# Substitutions in a nanobody against a DUF2383 domain-containing protein

The target was a DUF2383 domain-containing protein from unclassified Thermoplasmatales.

Target sequence: MTTLDNSIVFKHVLDALIDISSRKTTLGHAVSTMNHIIKQLEDKYDFLKHVEVNDTRFIEQDESVSVMRDLNNIKSNRLGDALYDIIRTMNIALGKDAGYFFIKELKNNLQDNYITSFEDMGLDLGLMQLEHEIKELTKKIQK

Starting nanobody, numbered sequentially along the chain: QVQLQESGGGLVQPGGSLRLSCAASGTDRLLVYMGWYRQAPGKERELVASIILSFLPNYAESVEGRFTISRDNVKNTLYLQMNSLKPEDTAMYYCRDEETDSWGQGTQVTVSS

Backbone model:
Amino acid sequence: MTTLDNSIVFKHVLDALIDISSRKTTLGHAVSTMNHIIKQLEDKYDFLKHVEVNDTRFIEQDESVSVMRDLNNIKSNRLGDALYDIIRTMNIALGKDAGYFFIKELKNNLQDNYITSFEDMGLDLGLMQLEHEIKELTKKIQK
Amino acid sequence: QVQLQESGGGLVQPGGSLRLSCAASGTDRLLVYMGWYRQAPGKERELVASIILSFLPNYAESVEGRFTISRDNVKNTLYLQMNSLKPEDTAMYYCRDEETDSWGQGTQVTVSS
């Protein structure tokens, strides 16, 4: 009896992604960047129309990310594919400001709270970070 | 394995225009970070432009204001609109998927009187 609603998991991953990104840049930049990414991905993932990202400095809301419960009706692997695309695109869009351990920081922020949900989604943050490290090591060895 | 195929190169007079296309195949995954590179004879391959999805372009100084990179996220197709072409733009132009380090075979652009 430990199954979490996928809409809650999805929201928390995006919240964590905003939190880390805002520490590396600004809240405004993090929100703007994520909002552009989500709008671009709506063509592939129509359910992202049910995700809103707002700058809480200018509205009366406690949280930047709002996700409708309708996401609970979306297959876990499709939600995982969307998160994979959002996370890697955010990492790339922030460039040098993201830092070498961006995905590991996201994983650490989320701790072990979503292990079963991530397995169902096919989302492996550890593997994503490892792939990034391998790419960066390859660049240093060039010769 | 991602496969990339460029098209749209050719011979054009100085001041002319060309539009390059790059079609992606061999994958169902969205290619979120792509770029155009060029290599003139006897020179190293250099970045011309890159783009994240359809909204974050980056250009080499030598082409900024003259070239426009764009893409269709649904088709996984990358474009390069080249205006005000100069002889020094003569090169083989390559499409690249920046994440997988996959390259196309290239399309020749020749700017000559």

All structures and binding outcomes described here were computed, and none was measured.

Variant 1. In the starting design, the first template, CDR2 residue Leu53 was changed to Asn. The leucine had rested against target Ile37, Gln40, Leu41 and Thr89. Versus the template, the variant was predicted to bind far worse, and it was dropped. No reliable bound structure emerged, but a polar amide probably suited this largely nonpolar patch poorly.

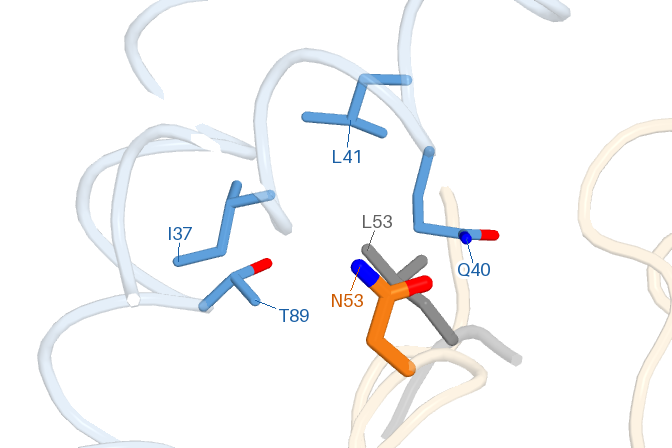
Binder Leu53 (gray) to Asn (orange), with target Ile37, Gln40, Leu41 and Thr89 in blue. Dashes in these pictures mark polar contacts in a single prediction; the description keeps to bonds found in a majority of the models.

Variant 2. Glu99 to Gly was built into the template's CDR3. The glutamate had formed a salt bridge with target Arg88, packed against Arg88 and Ile92, and hydrogen-bonded through its backbone to Lys135. The variant was by far the weaker predicted binder, so Glu99 stayed. Its placement on the target was uncertain. Glycine offers neither charge nor side-chain packing, and may also have loosened the loop.

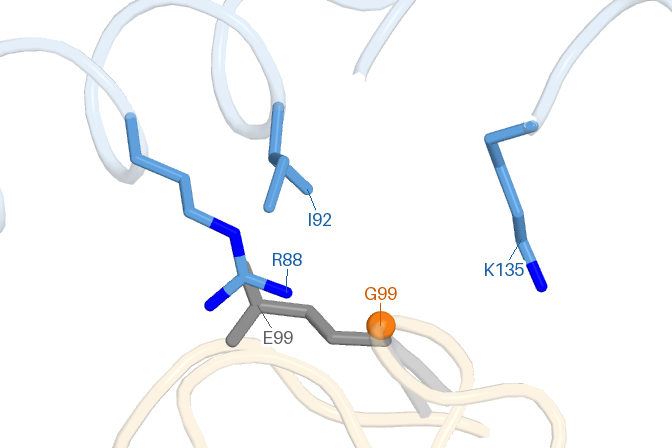
Binder Glu99 to Gly, with target Arg88, Ile92 and Lys135.

Variant 3. Tyr33 to Phe removed the hydroxyl from a CDR1 ring that lay against target Ile92. In the prediction this looked like a wash, and the template kept tyrosine. Phenylalanine also touched Ile92, suggesting that the hydroxyl added little.

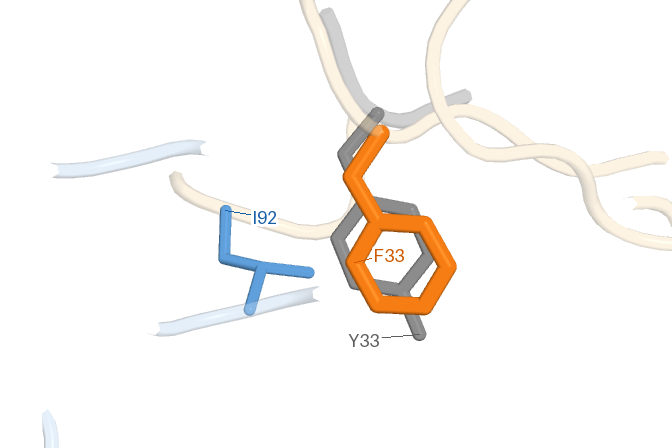
Binder Tyr33 to Phe, beside target Ile92.

Variant 4. Asp101 to Phe replaced a CDR3 residue that had no persistent contact with the target. In comparison to the template, the variant showed a gain in predicted affinity and became the new template. Phe101 packed against target Lys135, Thr138, Lys139 and Gln142, although binder Glu99 lost its packing against Arg88. Lysines carry long hydrocarbon stems beneath their charges, and the ring probably profited from covering this surface.

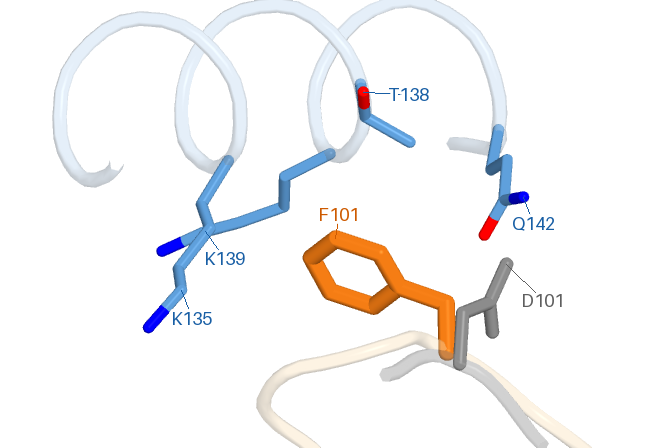
Binder Asp101 to Phe, with target Lys135, Thr138, Lys139 and Gln142.

Variant 5. The binder was modified through Leu53 to Phe, where leucine met target Ile37, Gln40, Leu41 and Thr89. Its computed affinity fell, and leucine was retained. The ring kept the other contacts but lost Ile37, while binder Val32 parted from target Arg88. Hydrophobicity alone was apparently insufficient, with a flat ring fitting less well than a branched chain.

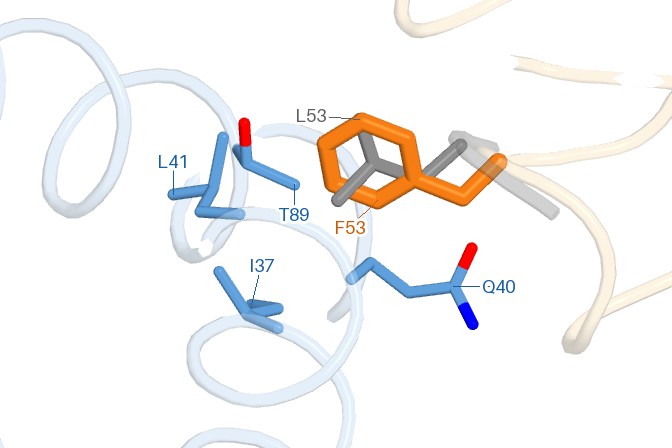
Binder Leu53 to Phe, with target Ile37, Gln40, Leu41 and Thr89.

Variant 6. Phe55 to Thr exchanged a CDR2 ring that lay along target His36, Ile37 and Gln40. Versus the template, the variant was predicted to bind worse and was set aside. Threonine touched His36 and Gln40 and hydrogen-bonded to His36, but no longer reached Ile37. The new bond seemingly did not repay the lost nonpolar packing.

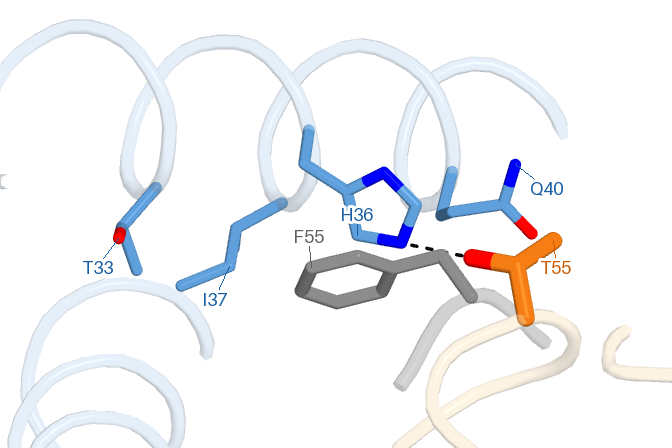
Binder Phe55 to Thr, with target Thr33, His36, Ile37 and Gln40.

Variant 7. Ser54 to Gly was built into the template's CDR2, where serine had hydrogen-bonded to target Gln40 through both backbone and side chain. The variant was the stronger predicted binder and became the template. Gly54 preserved the backbone bond, and binder framework residue Asn73 gained a hydrogen bond to the backbone of Gln40. Glycine's small size and conformational freedom may have let the loop settle more comfortably against the helix.

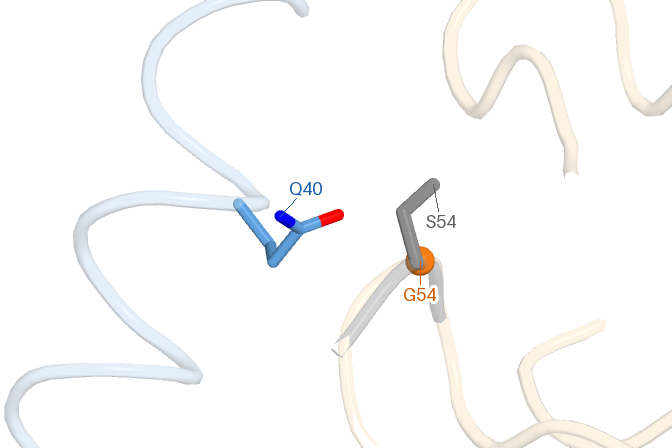
Binder Ser54 to Gly, beside target Gln40.

Variant 8. Leu53 to Lys placed a positive charge where the binder's leucine touched target Ile37, Gln40, Leu41 and Thr89. As modelled, this looked like a large step backward, and the template was unchanged. There was no dependable pose to inspect, but burying a charge among nonpolar side chains would probably be costly.

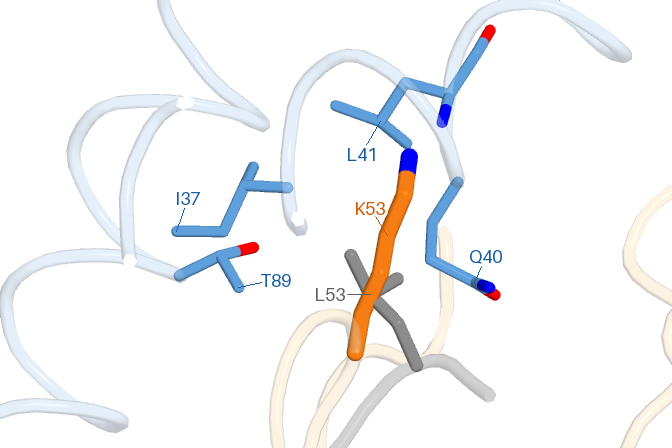
Binder Leu53 to Lys, laid onto the template's pose, with target Ile37, Gln40, Leu41 and Thr89.

Variant 9. Ile52 to Ser altered a CDR2 residue that sat against target Ile92 and Ala93. In comparison to the template, the variant showed a large loss of predicted affinity and was discarded. Its contacts could not be assigned with confidence. Serine was presumably too small and polar to cover these nonpolar residues.

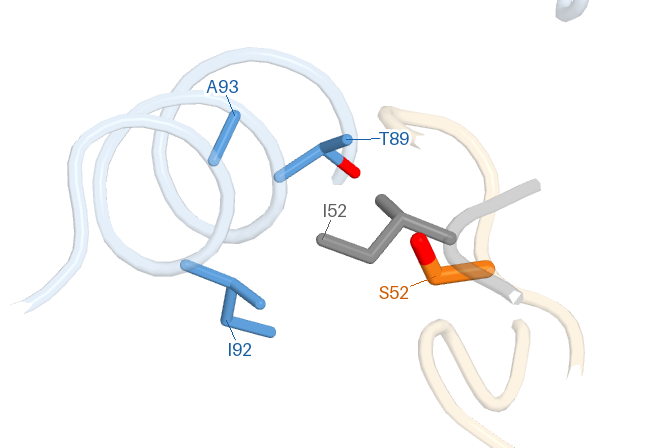
Binder Ile52 to Ser, with target Thr89, Ile92 and Ala93.

Variant 10. Through Leu53 to Ser, the binder received a small hydroxyl side chain where leucine contacted target Ile37, Gln40, Leu41 and Thr89. Its expected affinity fell steeply, so leucine remained. No trustworthy complex was obtained. Serine likely shared asparagine's polarity problem while leaving more of the space unfilled.

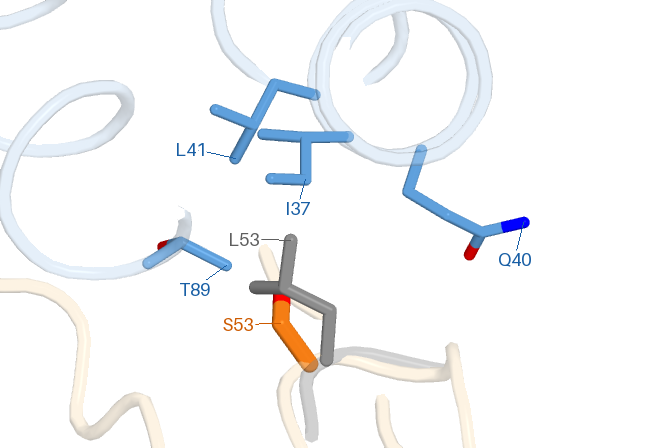
Binder Leu53 to Ser, with target Ile37, Gln40, Leu41 and Thr89.

Variant 11. Leu30 to Arg changed a CDR1 residue that leaned on target Asp85 and hydrogen-bonded through its backbone to Arg88. Versus the template, the variant was predicted to bind worse and was not kept. Arg30 retained the backbone bond but left Asp85, forming a salt bridge with target Asp43 and packing against Lys44. The backbone of binder Asp28 also gained a hydrogen bond to Lys44. These additions perhaps failed to offset the cost of immobilizing arginine and stripping water from it.

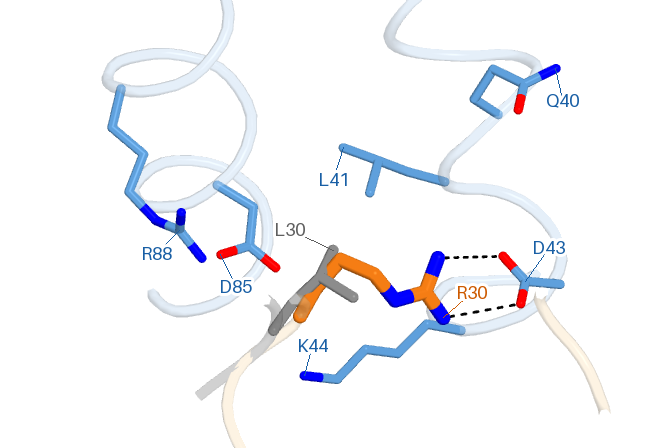
Binder Leu30 to Arg, with target residues including Asp43, Lys44, Asp85 and Arg88.

Variant 12. The Glu99 to Asp variant was built from the template, whose glutamate now packed against target Arg88, Ile92 and Lys135 and formed a salt bridge with Arg88. It was the weaker predicted binder, so glutamate stayed. Aspartate kept the salt bridge and the Lys135 contact but lost the other packing. Binder Leu30 and Val32 also lost their contacts with Arg88. Side-chain length therefore seemed to matter even with the charge preserved.

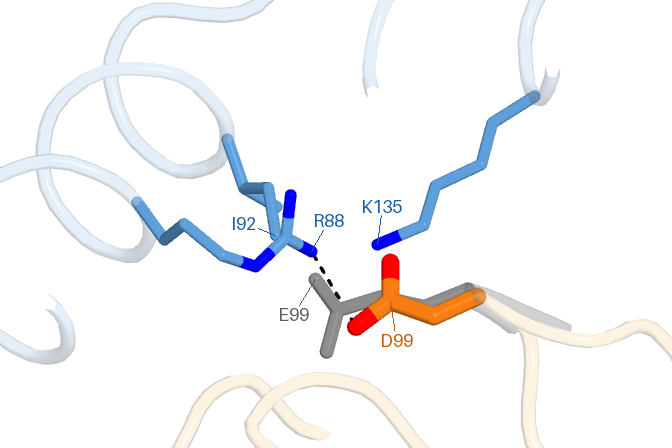
Binder Glu99 to Asp, with target Arg88, Ile92 and Lys135.

Variant 13. Leu30 to Ile moved the branch point of the binder residue that touched target Asp85 and made a backbone hydrogen bond to Arg88. In the prediction this looked like an improvement, and it became the template. Ile30 held the same contacts, while neighboring binder Arg29 gained a salt bridge with target Asp81. The contacts of Ile30 itself did not explain the gain, though branching nearer the backbone may have steadied the loop.

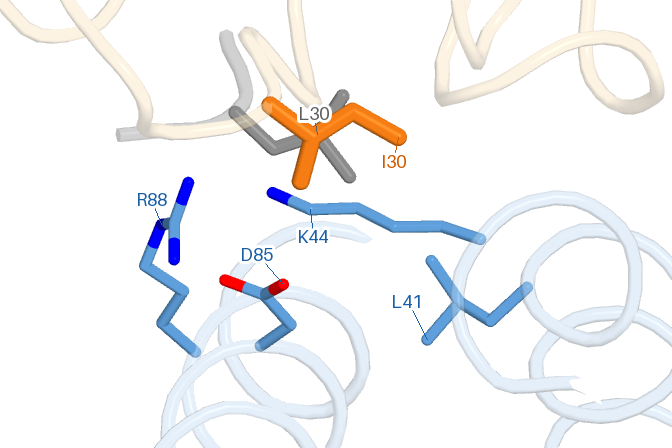
Binder Leu30 to Ile, with target Leu41, Lys44, Asp85 and Arg88.

Variant 14. Leu53 to Trp put an indole ring where the binder's leucine lay among target Ile37, Gln40, Leu41 and Thr89. In comparison to the template, the variant showed a large loss of computed affinity and was dropped. It could not be placed reliably on the target. Tryptophan was probably too bulky, consistent with the milder setback from phenylalanine.

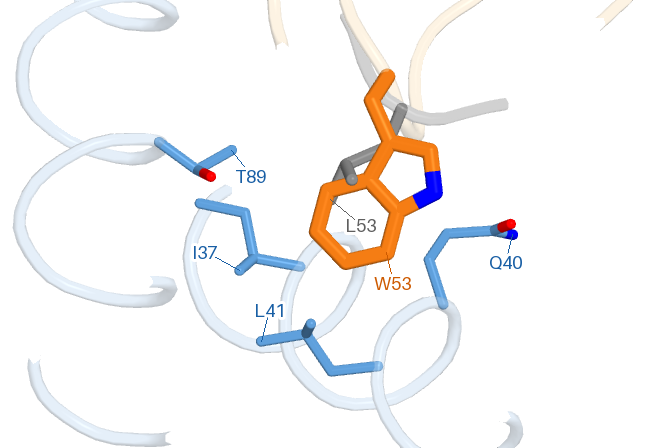
Binder Leu53 to Trp, with target Ile37, Gln40, Leu41 and Thr89.

Variant 15. The binder was modified through Leu53 to Val, shortening the side chain that met target Ile37, Gln40, Leu41 and Thr89. Its predicted affinity fell sharply, and the template stood. Valine kept all of these contacts except Gln40. Binder Val32 shifted from target Arg88 to Thr89 and Ile92, binder Phe55 replaced Ile52 against target Ala93, and binder Arg29 no longer lay near the like charge of Arg88. The shorter side chain may have drawn the interface into a poorer arrangement.

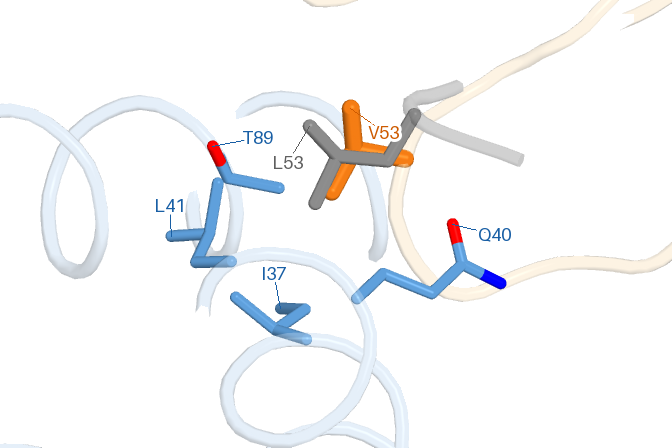
Binder Leu53 to Val, with target Ile37, Gln40, Leu41 and Thr89.

The best design combined Asp101 to Phe, Ser54 to Gly and Leu30 to Ile. Its interface was modelled with confidence, and it was predicted to bind far better than the starting nanobody.

Final sequence: QVQLQESGGGLVQPGGSLRLSCAASGTDRILVYMGWYRQAPGKERELVASIILGFLPNYAESVEGRFTISRDNVKNTLYLQMNSLKPEDTAMYYCRDEETFSWGQGTQVTVSS

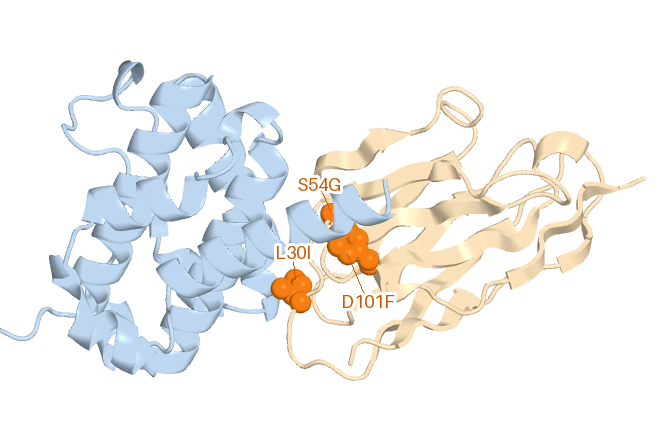
The final complex, with the target pale blue, the binder pale orange and the substituted side chains as orange spheres.

Against this target, the predictions favored a closely fitted hydrophobic CDR2. Binder Leu53 outperformed every smaller, larger, polar or charged replacement tried, and Ile52 and Phe55 both beat small polar residues. Glycine was preferred to serine at position 54. In CDR3, the predictions favored glutamate's reach and charge at 99 and an aromatic ring at 101, against the target helix bearing Lys135 and Lys139. In CDR1, they favored isoleucine at 30 and accepted tyrosine or phenylalanine at 33. They argued against shortening Glu99, reshaping Leu53, or trading the nonpolar side chains at 30 and 55 for a new salt bridge or hydrogen bond.